The target is a NUDIX hydrolase from Plesiomonas, or possibly one domain of it: MTHIPSLSSLHSRFNLTLPATHPTMPWRGGAQAAVLIPLVNRPEPTLLLTQRALHLRHHPGQIAFPGGRAEAQDRSPICTALREAQEETGLPPANAEIWGCLPTLSTVSGYQVTPVVALIEPPFTLSADHNEVAGIFEIPLAVLMNPHHYQALRFWRKHKLHTVYAISVQKKFIWGATAAIMRNLMLQIA

The starting binder is a nanobody, numbered sequentially rather than by an antibody scheme: QVQLQESGGGLVQAGGSLRLSCAASGRTLLILLMGWFRQAPGKEREFVAAISAIIDSTNYADSVKGRFTISRDNAKNTVYLQMNSLKPEDTAVYYCAAIVITESLESKLYWGQGTQVTVSS

Modelled complex:
Amino acid sequence: MTHIPSLSSLHSRFNLTLPATHPTMPWRGGAQAAVLIPLVNRPEPTLLLTQRALHLRHHPGQIAFPGGRAEAQDRSPICTALREAQEETGLPPANAEIWGCLPTLSTVSGYQVTPVVALIEPPFTLSADHNEVAGIFEIPLAVLMNPHHYQALRFWRKHKLHTVYAISVQKKFIWGATAAIMRNLMLQIA
Amino acid sequence: QVQLQESGGGLVQAGGSLRLSCAASGRTLLILLMGWFRQAPGKEREFVAAISAIIDSTNYADSVKGRFTISRDNAKNTVYLQMNSLKPEDTAVYYCAAIVITESLESKLYWGQGTQVTVSS
């Protein structure tokens, strides 16, 4: 198993590598979304993820961070990420200590997705919203921190070379935006 | 729409072998990756194996490494799962899956209907 630094050390590395600011666009309105990147404070730290319900029209069974579109009441990407995580998993916002954000990702549909990184303090009780989520699981952070675990799946389309990252862990296969965010977190705290 | 056609499931004695096939068809098909998942009754659907449609990069779940081999025929958009040394715990519905790049460059996961594999002791 790959050794990783303590969560305190990882927090320091997170702050030193990324300037702390979001894009200057107003939160709310338009195509804004946020996801929560939940680092769970266990003796061996973990990353909390969801699997989308298999009956969903879009992205059935896909592994994703909790999250969704900004709503009118959300004052920041932090608010959106925490609200959506609570709705989908029951994770109480009080258990989350926000570290900051990773760089935004643009989807091909025009959404700007802001990943919000948070330390999650046990104990907590989760309750999956089975209308949206087939399951909730945690992966060891050490798996995420090994750069050799990521496959780069490259393809040529519309005169550009594109890369989709993928990683397999335990009984899950993770790719696309979720794998890209995991890789960006790894780079931020490496 | 992408359609996945599975075949090759059935009943086999422990220690035996089966070969599953999955063919993908549909409009504007750019397949990035194809693979297999399985689901036993009352259990979560779990990853088994995947192969890149672009290069011969493979991934296997730990529980099947050394026993299962995934391969592909890109001309036919078909993947195969050779399952050897089968155990009763391999009993499940096996689902083919494909990650397909749409015309809008969005990646989507498509599922087959599943094929039953039953390993008797």
């Amino acid at each position: 198993m790959t050794h990783i630094p303590s969560l305190s050390s990882l927090h320091s590395r997170f702050n030193l590598t990324l300037p702390a600011t979001h894009p200057t666009m107003p939160w709310r309105g338009g195509a804004q979304a946020a996801v929560l990147i939940p680092l769970v404070n266990r003796p061996e730290p973990t990353l909390l993820l969801t699997q989308r319900a298999l009956h969903l029209r879009h992205h059935p069974g896909q592994i994703a961070f909790p999250g969704g579109r900004a709503e009118a009441q959300d004052r920041s990407p932090i608010c959106t990420a925490l609200r959506e995580a609570q709705e989908e998993t029951g994770l109480p916002p009080a258990n989350a200590e926000i570290w900051g954000c990773l760089p935004t990702l643009s989807t091909v549909s025009g959404y700007q997705v802001t990943p919000v990184v948070a330390l999650i303090e046990p104990p907590f009780t989760l309750s999956a919203d089975h209308n949206e989520v087939a399951g909730i699981f945690e992966i060891p952070l050490a798996v995420l921190m090994n750069p050799h675990h990521y496959q780069a799946l490259r393809f040529w389309r519309k005169h550009k070379l594109h890369t989709v990252y993928a990683i397999s862990v335990q009984k899950k296969f993770i790719w696309g935006a979720t794998a890209a965010i995991m890789r960006n977190l790894m780079l931020q705290i490496a | 729409q992408v359609q996945l056609q599975e075949s090759g499931g059935g009943l086999v004695q422990a220690g035996g072998s089966l070969r599953l096939s999955c063919a993908a068809s549909g409009r504007t098909l750019l397949i990035l990756l194809m693979g297999w998942f399985r689901q036993a009754p009352g259990k979560e659907r779990e990853f088994v194996a995947a192969i890149s449609a672009i290069i011969d990069s493979t991934n296997y779940a730990d529980s099947v490494k050394g026993r299962f081999t995934i391969s592909r025929d890109n001309a036919k958009n078909t993947v195969y799962l050779q399952m050897n040394s089968l155990k009763p715990e391999d009993t499940a519905v096996y689902y083919c899956a494909a990650i397909v790049i749409t015309e809008s460059l969005e990646s989507k996961l498509y599922w087959g209907q599943g094929t039953q594999v039953t390993v008797s002791s």

The site lies mostly on target strands bearing Q151, L153, F155, R157, V164, S168, K172, F173 and W175, along with helical H148 and loop residues such as V108 and K171. All structures and effects on binding here are computed, not measured. Each candidate is compared with its parent, the best design so far, and all mutations are in the binder.

Problem: How would L32F change the interaction with the target?

Solution: It is predicted to weaken it. In CDR1, L32 nestles against the target's L153, F155 and V164. Phenylalanine is also hydrophobic, but its rigid ring may fit poorly among them. The variant yields no reliable pose, so this is an inference.

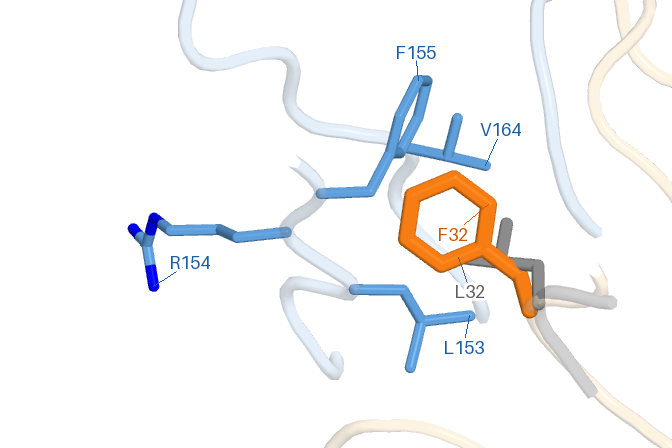
L32F is laid onto the parent's pose near target L153, F155 and V164, with the old side chain gray, the new one orange and target residues blue. These views use one predicted model apiece and draw its polar contacts as dashes; the text goes by what most predictions agree on, which may be fewer bonds.

Problem: Is L33K harmful or helpful?

Solution: Very harmful, according to the prediction. L33, also in CDR1, rests on the target's F173. The lysine variant cannot be placed with confidence, perhaps because it brings a charge into a greasy contact where shedding water is costly.

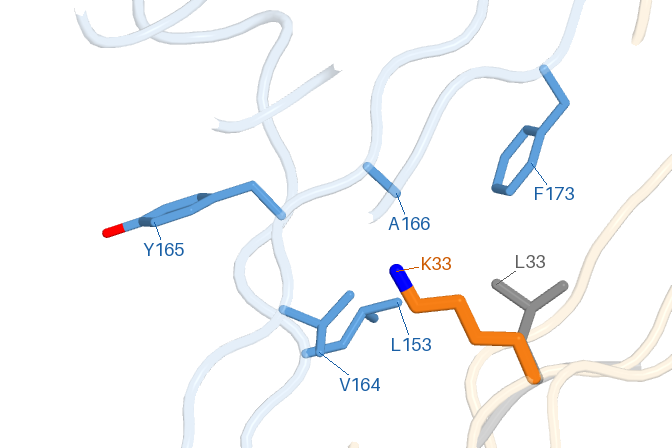
L33K is laid onto the parent's pose near target L153, V164 and F173.

Problem: Any binding penalty from I54E+L109R?

Solution: Yes, a predicted penalty. I54 in CDR2 only grazes the target's R154 and F155, while L109 in CDR3 lies against target W175. Both become charged, and the pose becomes uncertain. Losing the leucine's packing is a plausible cause, but the effects cannot be separated.

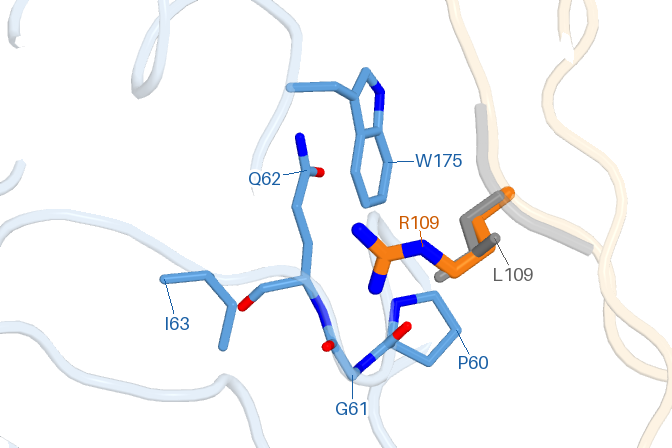
L109R is laid onto the parent's pose near target P60, Q62 and W175.

Problem: Does the L109N variant bind more tightly or more loosely than the parent?

Solution: Far more loosely, as modelled, and without a dependable pose. This time position 109 changes alone. Asparagine is roughly leucine's size but polar, which suggests that the target's W175 needs a hydrophobic partner.

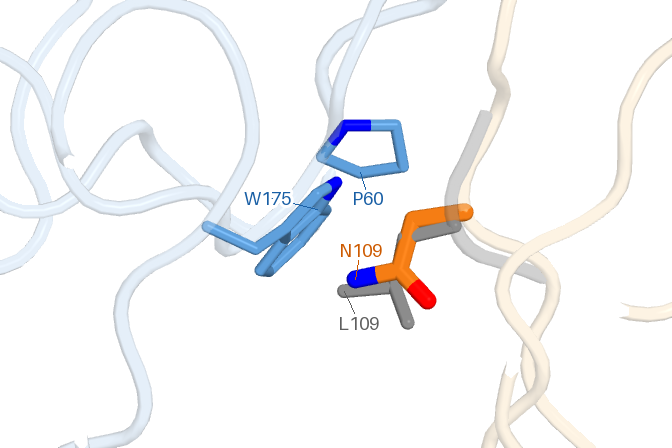
L109N is laid onto the parent's pose near target P60 and W175.

Problem: Is T28Q deleterious to binding?

Solution: No, it is predicted to be about neutral. Neither threonine nor glutamine at this CDR1 position keeps a steady contact with the target, so there seems little to gain or lose. The parent keeps T28.

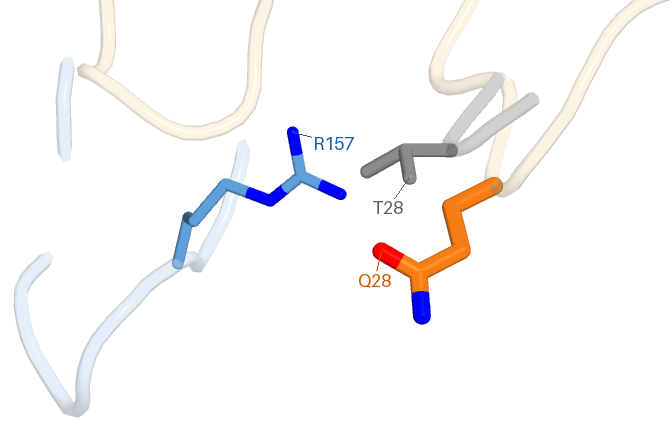
T28Q is shown with target R157.

Problem: How would S57R change the interaction with the target?

Solution: It is predicted to strengthen it. S57 in CDR2 hydrogen-bonds to the target's Q151. Arginine instead lies along Q151 and donates a hydrogen bond to the backbone of target H148. Its length probably helps by combining packing with a polar contact beyond serine's reach. S57R is carried forward.

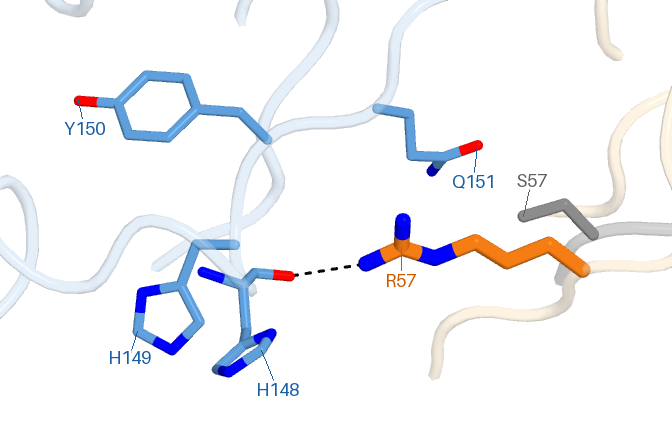
S57R is shown with target H148, Y150 and Q151.

Problem: Is S104T+L109V harmful or helpful?

Solution: Harmful, the prediction says, and the pose is left in doubt. In the parent's CDR3, S104 brushes target V108 and L109 presses on target W175. Valine stays hydrophobic but may be too short to cover the tryptophan. The threonine could also contribute.

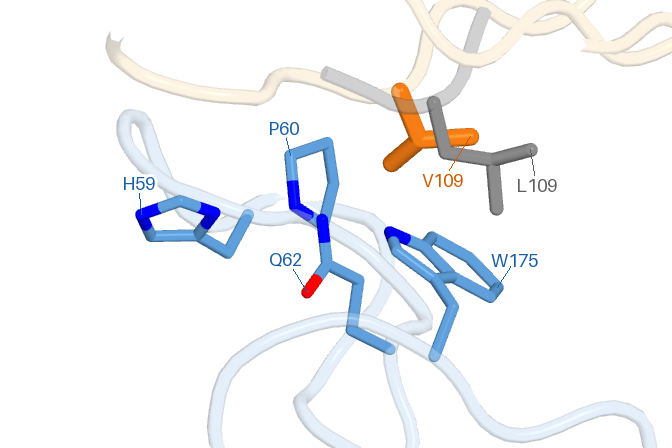
L109V is shown with target H59, P60 and W175.

Problem: Any binding penalty from L33Y+S104T?

Solution: Yes, a large predicted one, with no trustworthy pose. Tyrosine may be too bulky or too polar for the space L33 fills beside target F173. That would agree with L33K, but S104T, near target V108, is never tested alone and may share the blame.

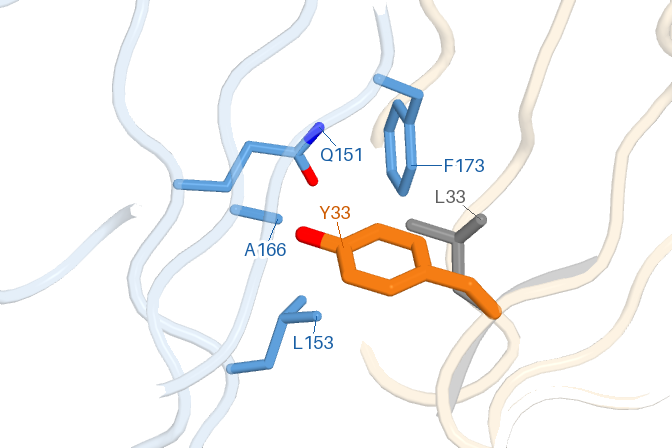
L33Y is laid onto the parent's pose near target Q151, L153 and F173.

Problem: Does the I101L variant bind more tightly or more loosely than the parent?

Solution: More loosely, by prediction. Both side chains at this CDR3 position sit against the target's F155, so the contacts do not explain the loss. Isoleucine branches closer to the backbone, which may suit the ring or the loop better.

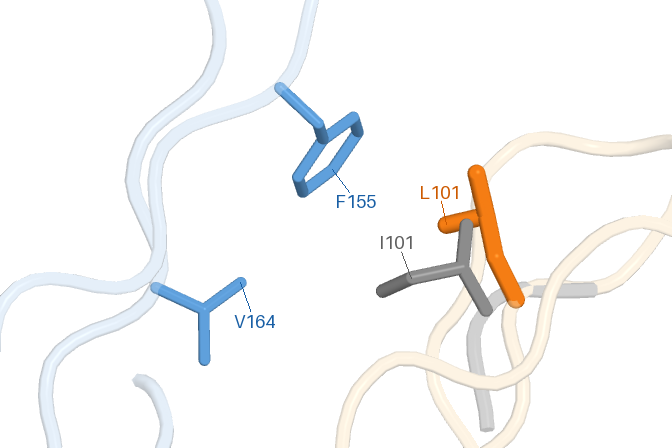
I101L is shown with target F155 and V164.

Problem: Is L30V+N59R deleterious to binding?

Solution: Yes, it is predicted to be severely deleterious. L30 in CDR1 leans on target F155, and N59 in CDR2 hydrogen-bonds to target Q151. Valine could fall short of the ring, and arginine could overshoot the glutamine. With paired mutations and no convincing pose, neither explanation is established.

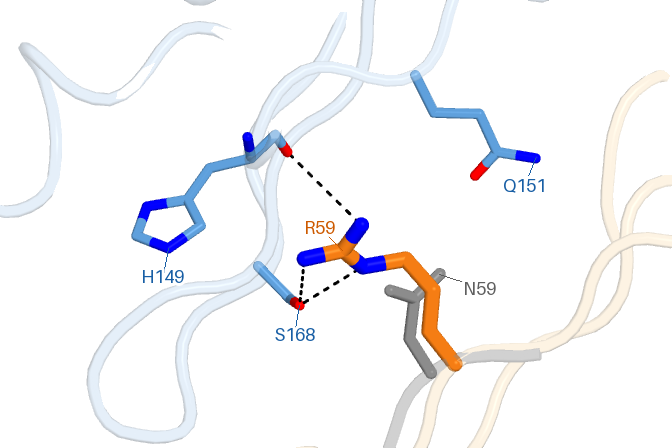
N59R is shown with target H149, Q151 and S168.

Problem: How would I99A+L105N change the interaction with the target?

Solution: It is expected to weaken it greatly, and no clear pose emerges. In CDR3, I99 meets the target's F173 and W175, while L105 rests along target R157. Alanine would leave a gap beside the aromatic rings, and asparagine offers less nonpolar surface than leucine. Their separate costs are unknown.

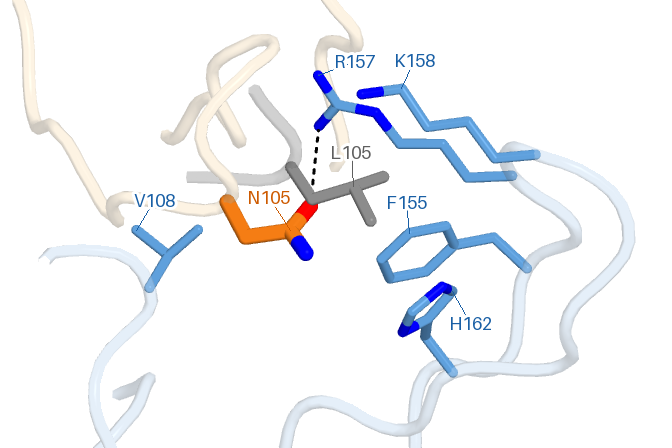
L105N is shown with target V108, R157 and K158.

Problem: Is L32M harmful or helpful?

Solution: Very harmful, as computed. In this parent, L32 contacts target F155 and V164, whereas the methionine variant finds no reliable placement. Taken with L32F, this suggests that the spot favors leucine's compact, branched shape over other hydrophobic side chains.

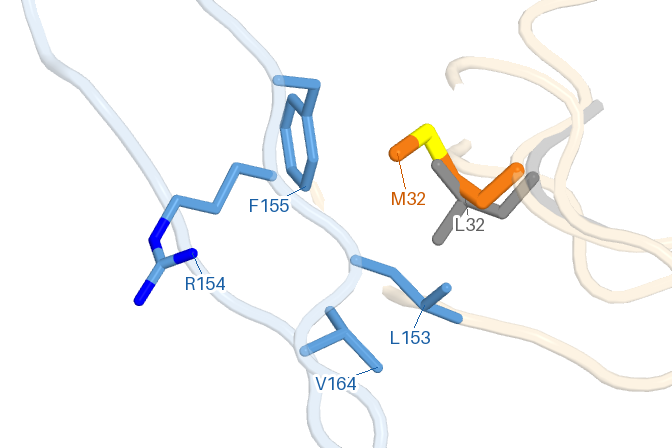
L32M is shown with target L153, F155 and V164.

Problem: Any binding penalty from S52T+N59D?

Solution: Yes, a predicted penalty, with an unresolved pose. S52 in CDR2 only skims target Q151 and L153, while N59 hydrogen-bonds to Q151. Aspartate keeps asparagine's shape but adds a charge and cannot donate a hydrogen bond. That may matter, as may threonine's extra methyl group.

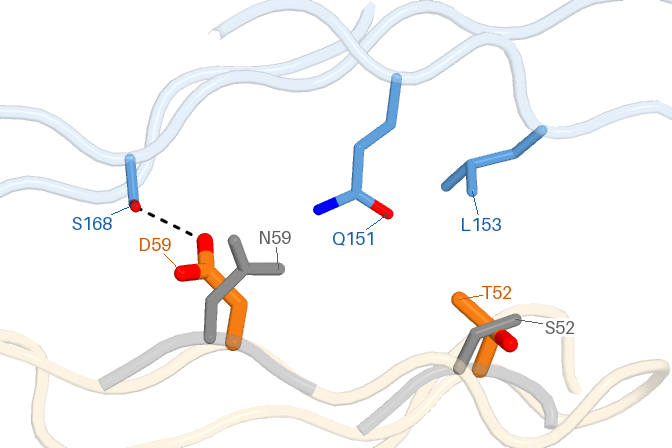
N59D and S52T are shown with target Q151, L153 and S168.

Problem: Does the I54R+L109M variant bind more tightly or more loosely than the parent?

Solution: Far more tightly, as modelled. I54 has only a glancing contact with target R154, and the arginine replacing it has no lasting partner. L109 covers target W175, while methionine reaches both W175 and F173. A flexible, nonpolar chain spanning these rings is a plausible source of the gain, although neither mutation is tested alone. Both are carried forward.

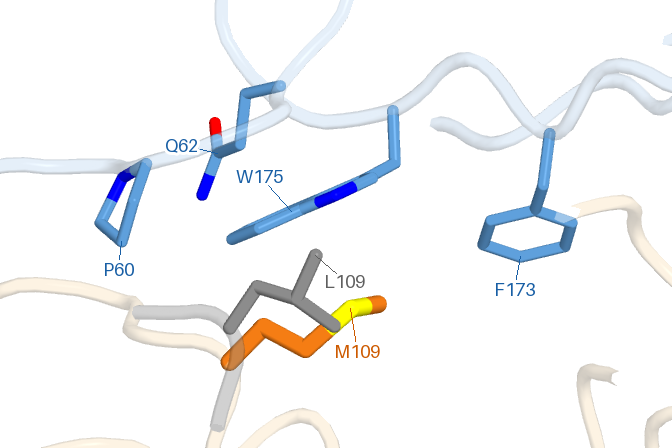
L109M is shown with target P60, F173 and W175.

Problem: Is L105G+S107P deleterious to binding?

Solution: No, it is predicted to be advantageous. L105 lies against target R157 and K158, whereas glycine only skirts target V108 and R157. S107 lightly touches target H59, V164 and W175, and proline settles firmly onto V164 and W175. The binder's E103 and S104 also gain backbone hydrogen bonds with target R157. Glycine's freedom and proline's rigidity may together reshape CDR3, outweighing the lost leucine packing. Both mutations are kept.

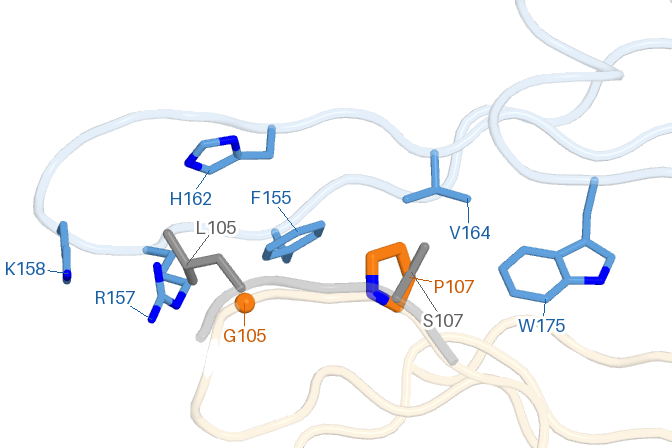
L105G and S107P are shown with target R157, K158, V164 and W175.

Problem: How would R57S+M109R change the interaction with the target?

Solution: It is predicted to weaken it greatly, leaving no credible pose. Serine gives up R57's reach to the target's H148 backbone and its packing on Q151, undoing an earlier gain. Arginine at 109 puts a charge where methionine meets target F173 and W175. Both changes probably cost something, and the parent stands.

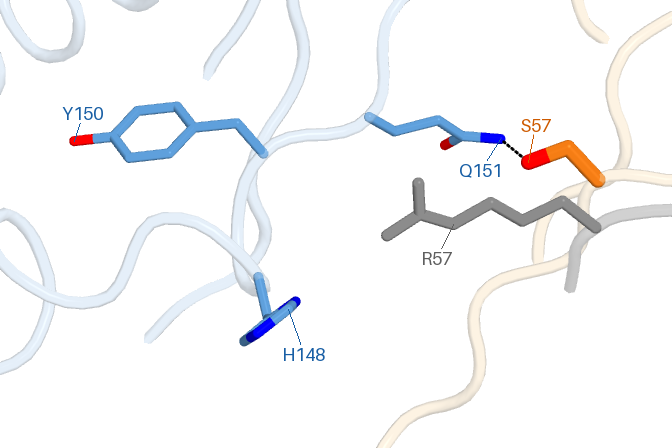
R57S is shown with target H148, Y150 and Q151.

The best design carries I54R+S57R+L105G+S107P+L109M, has a confidently modelled interface, and is predicted to bind far better than the start: QVQLQESGGGLVQAGGSLRLSCAASGRTLLILLMGWFRQAPGKEREFVAAISARIDRTNYADSVKGRFTISRDNAKNTVYLQMNSLKPEDTAVYYCAAIVITESGEPKMYWGQGTQVTVSS

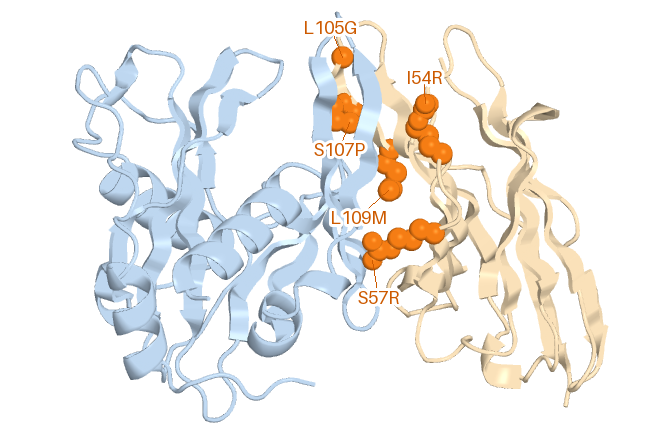
The whole final complex is shown with the target pale blue, the binder pale orange and the side chains that differ from the start as orange spheres.

For this target, the predictions favor well-fitted nonpolar side chains over the strand residues L153, F155, V164, F173 and W175. The binder covers them with leucines at 30, 32 and 33, isoleucines at 99 and 101, proline at 107 and methionine at 109, aided by framework F37 and F47. Shape appears to matter as much as hydrophobicity, since methionine belongs to a large gain at 109 but causes a large loss at 32.

Around that patch, the predictions favor polar groups that reach a partner: binder R57 to the target's H148 backbone, N59 to target Q151, and a CDR3 with G105 and P107 that makes backbone hydrogen bonds with target R157. Framework E44 and E46 form salt bridges with target K172 and K171 respectively, though they are never varied. Binder position 28 tolerates glutamine, and R54 has no evident contact role.

The predictions argue against lysine at binder position 33, asparagine at 109, and even conservative swaps at 32 and 101. On the weaker evidence of paired mutations, they also discourage shortening 30, 99 or 109, placing tyrosine at 33, and introducing a charge at 59 or 109.